User: What is the target, and where does the antibody sit on it?

Advisor: It is the sulfur carrier protein ThiS from Chloroflexota. The site is mostly loops, including the glycine-rich C-terminal tail, with a few helical residues.

User: Here is the target sequence: MSIIEIERCKQLILNVTINGELRQFSKEILLPELLKNLGVNERFIAIAYNGSVLRREEIGSVTLKDGDILELVRPVGGG

And the starting Fv: VH: QVQLQESGPGLVEPSGTLSLTCAVSGGSIGDGDILTWVRQTPGTGLEWIGEIYLDGSTKYNPSLKSRVTISVDKSKNQFSLKLSSVIAADTAAYYCARTIPGREIKYYWGQGTLVTVSS VL: DIQMTQSPSSLSASVGDRVSITCRASQNVFKSLNWYQQKPGKAPKLLINAASTLQSGVPSRVSGSGSGTDFTLTISSLQSEDFATYYCQQDQSTPVTFGQGTKVEIK

Here is the predicted structure of the unmutated complex.
Amino acid sequence: MSIIEIERCKQLILNVTINGELRQFSKEILLPELLKNLGVNERFIAIAYNGSVLRREEIGSVTLKDGDILELVRPVGGG
Amino acid sequence: QVQLQESGPGLVEPSGTLSLTCAVSGGSIGDGDILTWVRQTPGTGLEWIGEIYLDGSTKYNPSLKSRVTISVDKSKNQFSLKLSSVIAADTAAYYCARTIPGREIKYYWGQGTLVTVSS
Amino acid sequence: DIQMTQSPSSLSASVGDRVSITCRASQNVFKSLNWYQQKPGKAPKLLINAASTLQSGVPSRVSGSGSGTDFTLTISSLQSEDFATYYCQQDQSTPVTFGQGTKVEIK
């Protein structure tokens, strides 16, 4: 393993902004995994990903990248 | 007050299609609402069948996924269940349910309807 | 899939008794755990959502506790209307799953 490969393994940092607050991760993370780590039940929230509201079916296919912005909001229900 | 009422045939022939409708009254189905079907038998207990959102997204129990379709008709304030290729093990009480998200999450269940799969 | 295991499967108790029902999830469900009461011929009735949040109209003798994988429903002084079957349910992830139920019977 080269010195470059070792340095890449040790220093992968992703910066993701969540509800205006910067969070750092040591590896790529899927959105469902991030939500679990935050203790958030995705069934009860709306998610804006880089300014676009995700459909429920899209949540599972999002891999967070450096510089991504998430807004997690409780929707106002019917009635 | 919000109420849910299941309707549909109570008897379905084997290999046929079970078809149920849930009529929602007392309030309009909203964007964040979770519209759910659950069934119950003495042998298997309570089993989540699946759910639908107004954005058209669905999630189904993997054990039933190949046979299940859930749909919503916002203009009629209704959602429905179709279960194809039914067998005797699909005999159950079927419930519709609605979860309204918010600061206070609200849960509503229909009364349930028995569907028997028999020739 | 997240398996939900209730204990006990049944219990016998008298009016005035304190009863506790446990529910164990096979994976972390955080606080996404609901408790239902069901009487014969009726739909399940939600008692507790989010592990400990009491639903409107549910008497204060009913309480829920726990997080993660271990949860408890407690009825502090059993009343005649509390004889029923109780179910836990996780709604953290799909498929949504229920415990097998706990029947509370009069002694």

Advisor: Numbering is sequential along each chain. HC and LC mark the antibody's heavy and light chains, and unmarked residues are the target's. All structures and binding effects are computed, not measured, and may be mistaken. Each variant is compared with the template, the best design so far.

User: True or false: HC S57N with HC Y107W would outperform the starting design.

Advisor: False, it is predicted to underperform. In CDR-H2, HC S57 lies against R56 and hydrogen-bonds to the E57 backbone, while HC Y107 only grazes F44. Both replacements are larger and may crowd the site, but the variant has no reliable pose to show that.

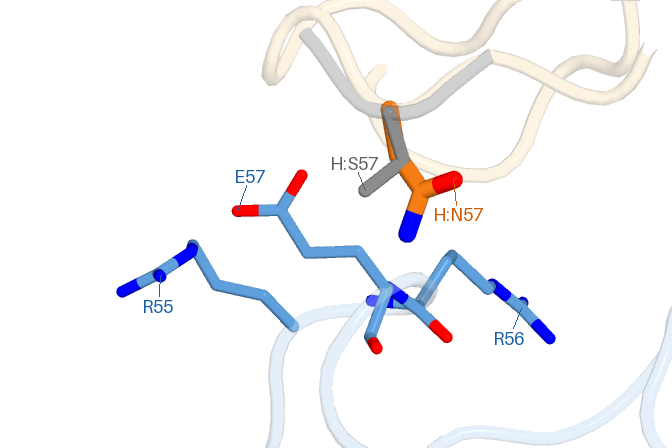
HC S57N laid onto the earlier pose near R55, R56 and E57, with the old side chain gray, the new one orange and target residues blue. Here and below, any dashes link polar atoms that lie close in one sampled model; only those that persist from model to model count as bonds in the text.

User: Is HC I34L with HC R98F predicted to bind more strongly?

Advisor: No, it appears to bind more weakly. HC I34 in CDR-H1 rests on R43 and F44, and HC R98 in CDR-H3 brushes the tail at G78 and G79. Leucine branches differently and phenylalanine removes a charge, but the model cannot place this variant with confidence, so the cause stays open.

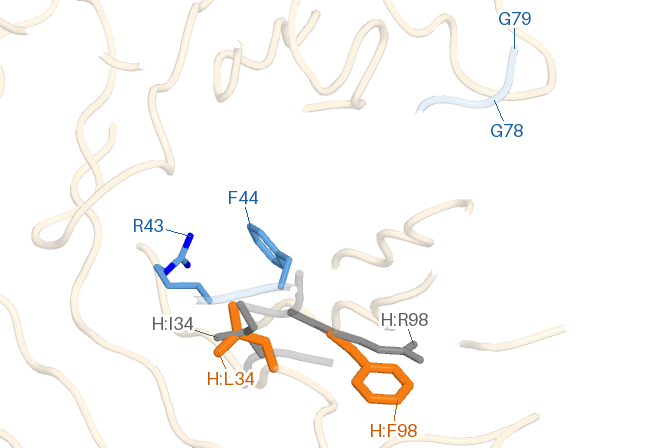
HC I34L and HC R98F with R43, F44, G78 and G79.

User: Is LC D91N with LC V96L likely to harm binding?

Advisor: No, it is likely beneficial, and becomes the template. In CDR-L3, LC N91 hydrogen-bonds to N41 but gives up the aspartate's salt bridge with R43 and its packing on F44. The longer LC L96 lies against R43, which valine hardly reached, and that may compensate. Elsewhere, HC G32 and HC R98 gain hydrogen bonds to the backbone of V76 and G79, respectively.

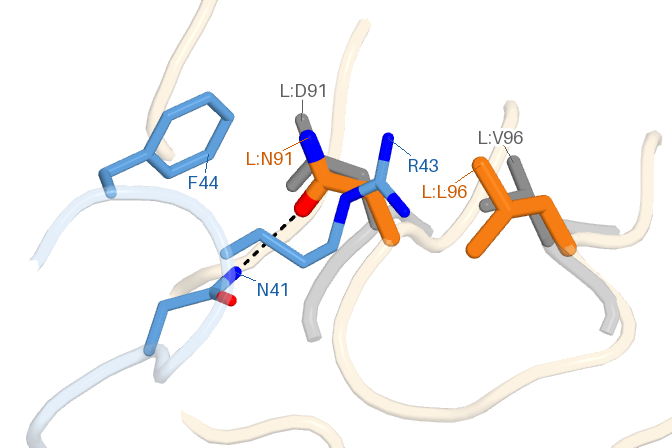
LC D91N and LC V96L with N41, R43 and F44.

User: Is complex formation favoured or disfavoured by HC K59F with LC N91D?

Advisor: Strongly favoured in the prediction, so both are carried forward. HC F59 trades a salt bridge with E42 for packing on R56 and E57, whose side-chain carbons can suit a flat ring. Next door, HC T58 gains a backbone hydrogen bond to E57. The restored LC D91 recovers R43 and F44 while still bonding to N41. Either mutation could drive the gain, and the earlier improvement may have owed more to LC L96 than to asparagine.

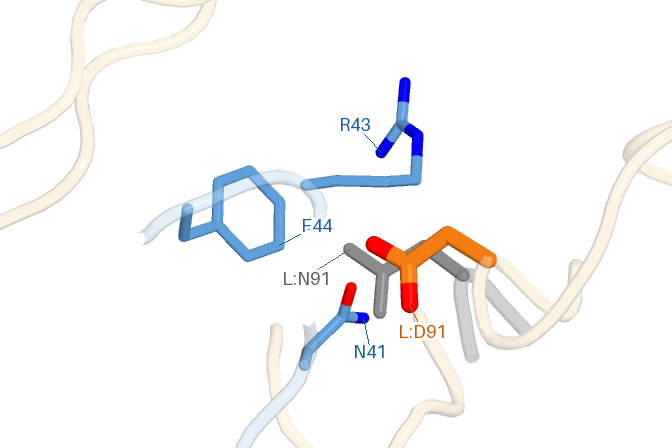
LC N91D with N41, R43 and F44.

User: If I introduce HC D31Q, HC Y53H and HC T58S, what happens to binding?

Advisor: Predicted binding falls sharply. HC Q31 loses a faint touch on V76, and HC P101 moves from G77 to F44. Yet HC H53 still packs on R56, and HC S58 keeps the backbone bond to E57. These modest changes don't readily explain so large a drop.

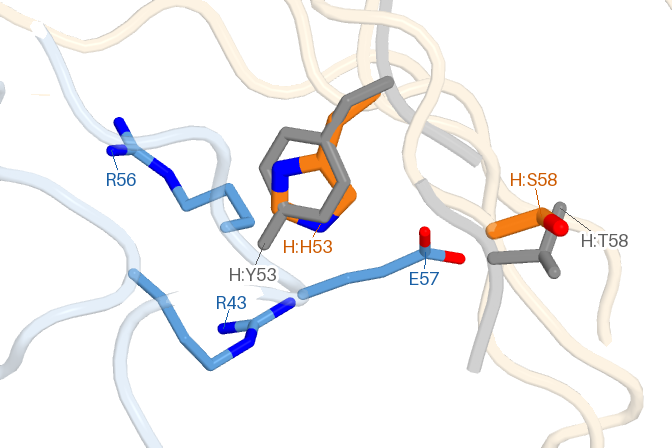
HC Y53H and HC T58S with R43, R56 and E57.

User: Label HC P101Y with LC D91K as gain, loss or neutral.

Advisor: A large predicted loss, with no dependable pose. HC P101 in CDR-H3 lies on P75 and G77, where tyrosine would add bulk and remove proline's backbone constraint. Lysine at LC 91 would face R43 with a like charge. Either could be disruptive.

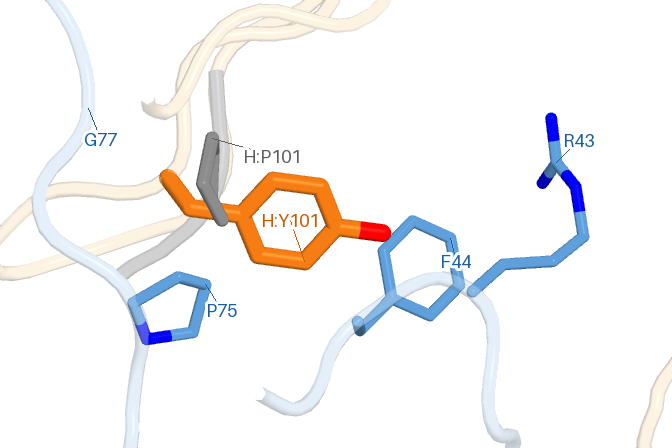
HC P101Y laid onto the earlier pose near R43, F44, P75 and G77.

User: True or false: HC I34Y with LC F30Y would outperform the template.

Advisor: False, it is expected to do far worse. HC Y34 keeps the packing on R43 and F44 and adds hydrogen bonds to R56 and the R43 backbone. LC Y30 rests on K36 as phenylalanine did. However, HC D33 loses its bond to the G78 backbone, and HC P101 leaves G77 for F44. The larger ring at HC 34 may gain its bonds at the tail's expense.

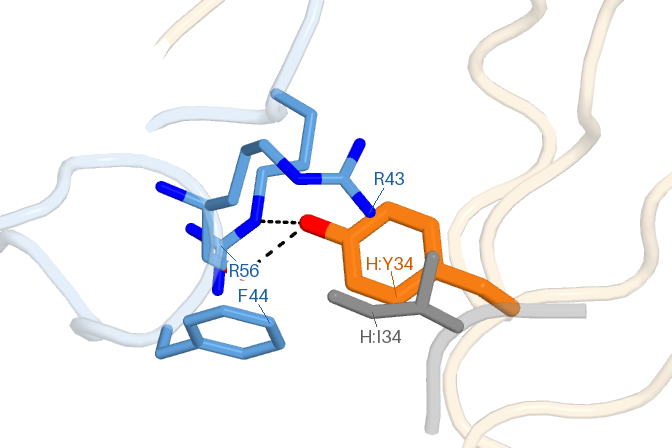
HC I34Y with R43, F44 and R56.

User: Is the variant with HC R103E, LC S32D and LC Q92Y predicted to bind more strongly?

Advisor: No, it appears comparable, so the template stays. HC E103 removes a positive charge near R74 but scarcely contacts it. LC D32 in CDR-L1 exchanges serine's hydrogen bond to N41 for packing there and a salt bridge with K36. LC Y92 leans on K36, which glutamine only skimmed. Meanwhile LC D91 comes off F44, so gains and losses may cancel.

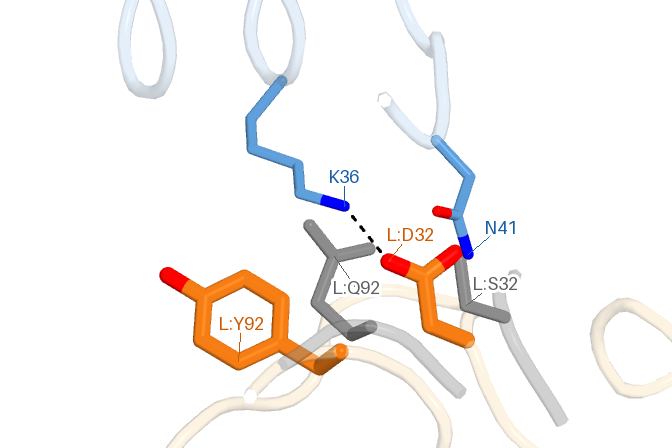
LC S32D and LC Q92Y with K36 and N41.

User: Is HC D55K with HC P101A likely to be harmful?

Advisor: Yes, likely very harmful. HC D55 packs on R55 and hydrogen-bonds with both R55 and R56, whereas lysine holds no lasting contact, plausibly repelled by those arginines. HC A101 touches F44 instead of P75 and G77, and HC D33 releases G78. Both CDR-H2 and the hold on the tail are disturbed.

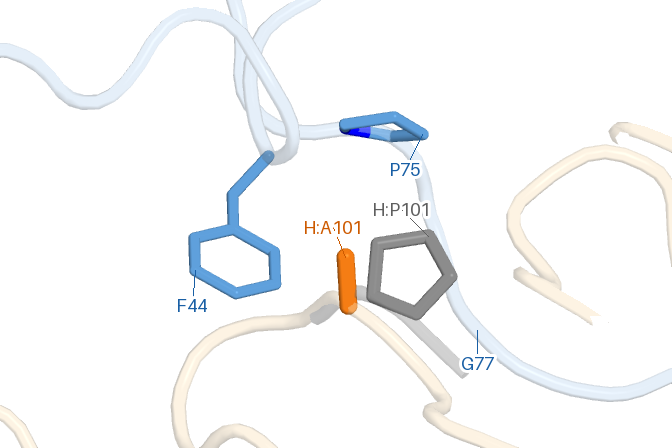
HC P101A with F44, P75 and G77.

User: Do HC S57Q, HC R98N and LC Q92W favour or disfavour the complex?

Advisor: They strongly disfavour it in the model. LC W92 spreads over K36, G39, V40 and N41, far beyond glutamine's reach. But HC N98 loses arginine's bond to G79, and HC Q57 keeps its packing while losing serine's bond to the R56 backbone. HC D55 also lets go of R55, and HC T58 of E57. The added surface apparently cannot replace those hydrogen bonds.

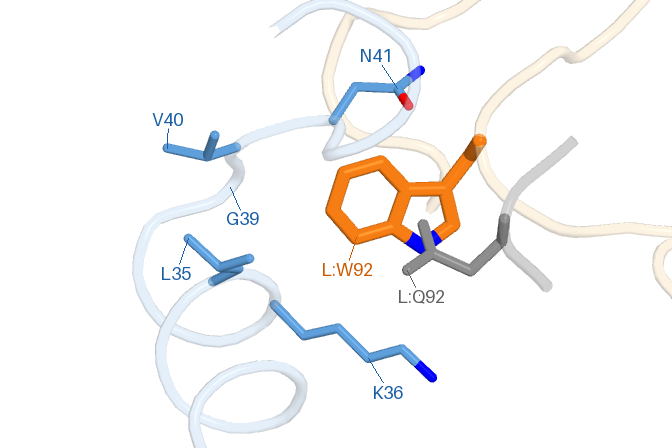
LC Q92W with L35, K36, G39, V40 and N41.

User: What happens to binding with HC D33S, HC Y53F and HC G102E?

Advisor: It is predicted to decrease. HC S33 loses the bond to G78, while HC F53 still packs on R56. Where glycine only brushed R74, HC E102 lies along G77 and G78 and bonds to the G78 backbone. HC S28 loses its backbone bond with G79 and HC P101 slips off G77, so the tail may be held less well overall.

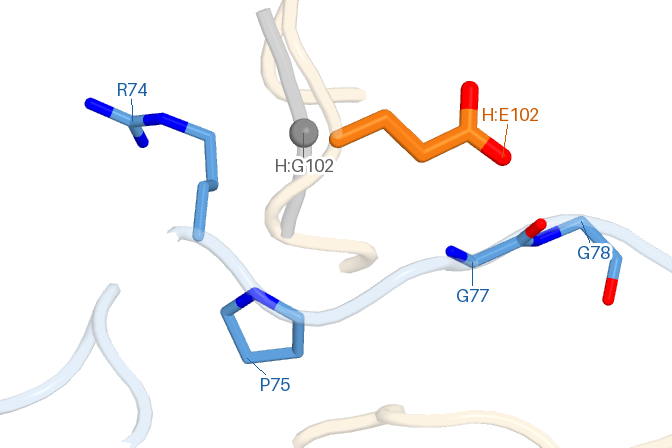
HC G102E with R74, P75, G77 and G78.

User: Gain, loss or neutral: HC I29Q, HC I34Y and HC Y53R?

Advisor: A large computed loss. The pose shifts, breaking the bonds from HC S28 to G79, HC D33 to G78 and HC T58 to E57. HC Q29 loses a slight contact with G78, and HC R53 packs on R56 but brings a like charge. HC Y34 again keeps its packing and bonds to the R43 backbone. Both variants carrying it lose the G78 bond, which suggests tyrosine is too bulky here without proving it.

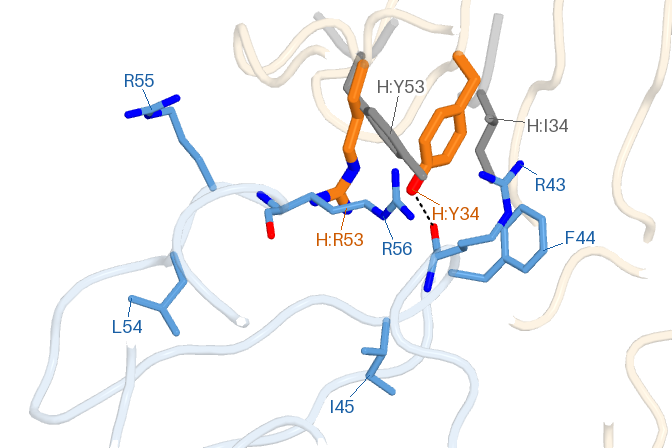
HC I34Y and HC Y53R with R43, F44, I45, L54, R55 and R56.

User: True or false: HC D33N with HC G102D would outperform the template.

Advisor: False, the two are predicted to tie. HC N33 loses the G78 bond, HC S28 releases G79, and HC P101 leaves P75 and G77 for F44. HC D102 gains a hydrogen bond to the G77 backbone, which might offset all that. So losing those tail contacts does not always carry a predicted cost.

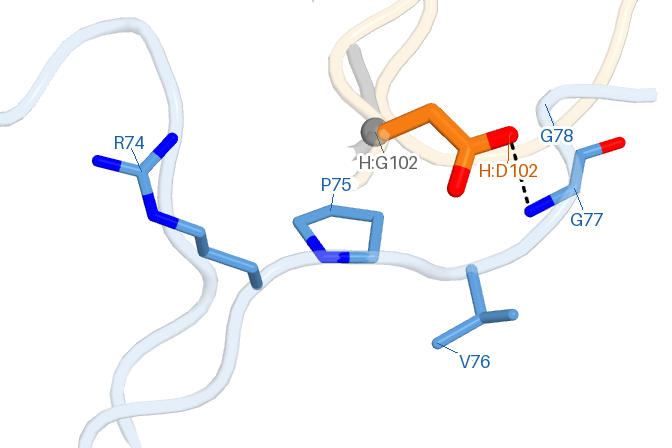
HC G102D with R74, P75, V76, G77 and G78.

User: Is the variant with HC S28W, HC S57R and HC G102R predicted to bind more strongly?

Advisor: No, it appears to bind much more weakly, and its pose is uncertain. Small residues become bulky ones beside G79, R56 and R74, respectively. The new arginines would also sit near the target's own, so crowding and repulsion are both plausible.

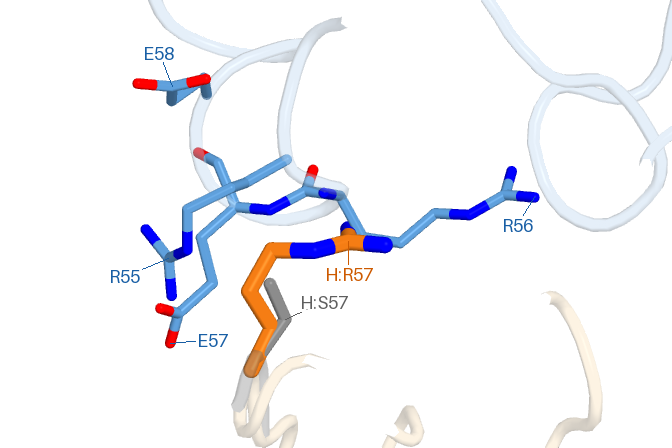
HC S57R laid onto the earlier pose near R55, R56, E57 and E58.

User: Are HC I29F, HC R103E and LC S32D together likely to be harmful?

Advisor: No, they are likely beneficial, and this becomes the template. HC E103 again removes the like charge near R74, and LC D32 now both packs on N41 and hydrogen-bonds to it. HC D31 gains a backbone bond with V76, HC T99 meets F44, and LC D91 shifts its packing from F44 to R43. HC F29, like isoleucine, hardly touches G78. The two charge mutations only tied alongside LC Q92Y, so either that tyrosine held them back or HC F29 helps indirectly, perhaps by shaping CDR-H1.

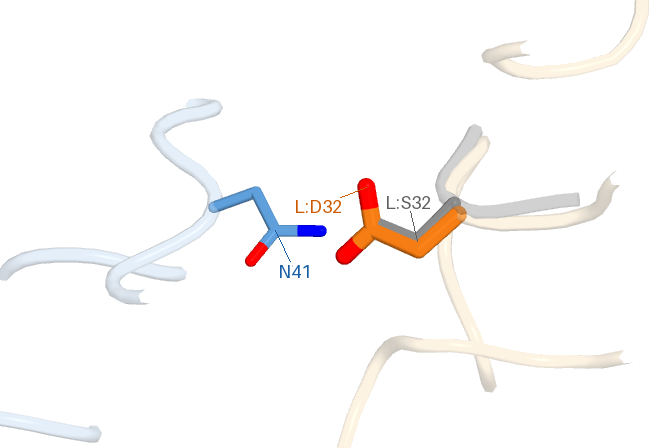
LC S32D with N41.

User: Is complex formation favoured or disfavoured by HC D33E with HC P101D?

Advisor: The prediction strongly disfavours it. HC D101 forms a salt bridge with R74 and touches F44, but abandons P75 and G77. The longer HC E33 loses the G78 bond, and the bonds from HC D31 and HC G32 to V76 and from HC R98 to G79 also go. A new charge pair seems poor compensation for so much of the tail.

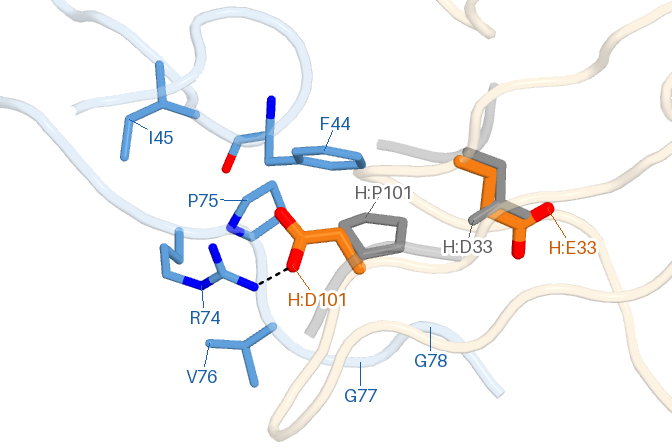
HC P101D and HC D33E with F44, I45, R74, P75, V76, G77 and G78.

User: If I introduce HC I34V, LC D32N and LC D91P, what happens to binding?

Advisor: It is expected to drop steeply, and no trustworthy pose emerges. Valine shortens the side chain resting on R43 and F44, and asparagine removes a charge beside N41. Proline at LC 91 has neither a carboxylate for R43 nor a backbone NH. Weakening the hold on this loop from several sides may explain the result.

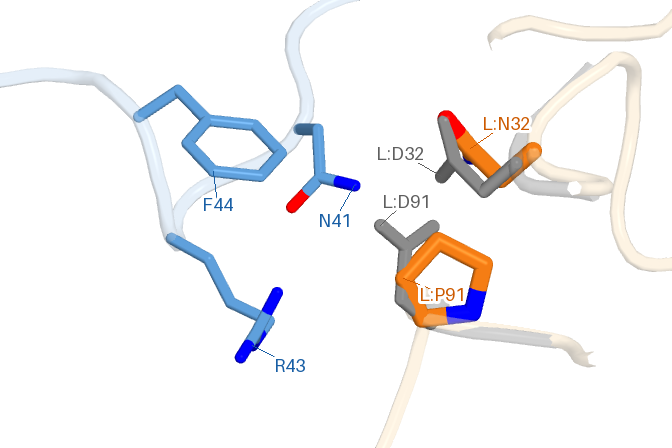
LC D91P and LC D32N laid onto the earlier pose near N41, R43 and F44.

User: Which design is best overall?

Advisor: The one carrying HC I29F, HC K59F, HC R103E, LC S32D and LC V96L, with LC D91 back as it began. Its interface is modelled confidently, and its predicted binding is far better than the start's.

Its sequence is: VH: QVQLQESGPGLVEPSGTLSLTCAVSGGSFGDGDILTWVRQTPGTGLEWIGEIYLDGSTFYNPSLKSRVTISVDKSKNQFSLKLSSVIAADTAAYYCARTIPGEEIKYYWGQGTLVTVSS VL: DIQMTQSPSSLSASVGDRVSITCRASQNVFKDLNWYQQKPGKAPKLLINAASTLQSGVPSRVSGSGSGTDFTLTISSLQSEDFATYYCQQDQSTPLTFGQGTKVEIK

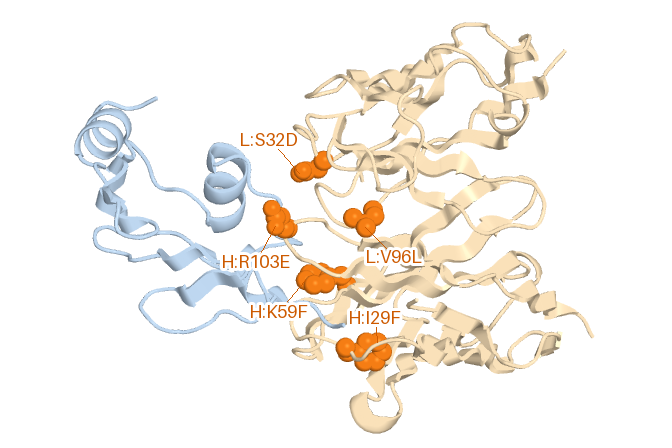
The whole final complex, with the target pale blue, the binder pale orange and the side chains that differ from the start as orange spheres.

User: What does this target want from a binder?

Advisor: The predictions favour a grip on three patches, though mutations always came in groups, so single positions remain inferences. Around N41, R43 and F44, they favour acidic side chains at HC 51, LC 32 and LC 91, with aliphatic packing from HC I34, HC I105 and LC L96. Along R55 to E57, they favour aspartate at HC 55, a small serine at HC 57, and aromatic rings at HC 53 and HC 59. The tail from P75 to G79 offers mainly backbone, met by hydrogen bonds from CDR-H1 and HC R98 and by packing from HC I100 and HC P101.

They argue against adding positive charge near the target's arginines, enlarging HC S57, or replacing HC I34 or HC P101. Above all, they disfavour new contacts that come at the cost of the existing backbone hydrogen bonds, unless those are replaced.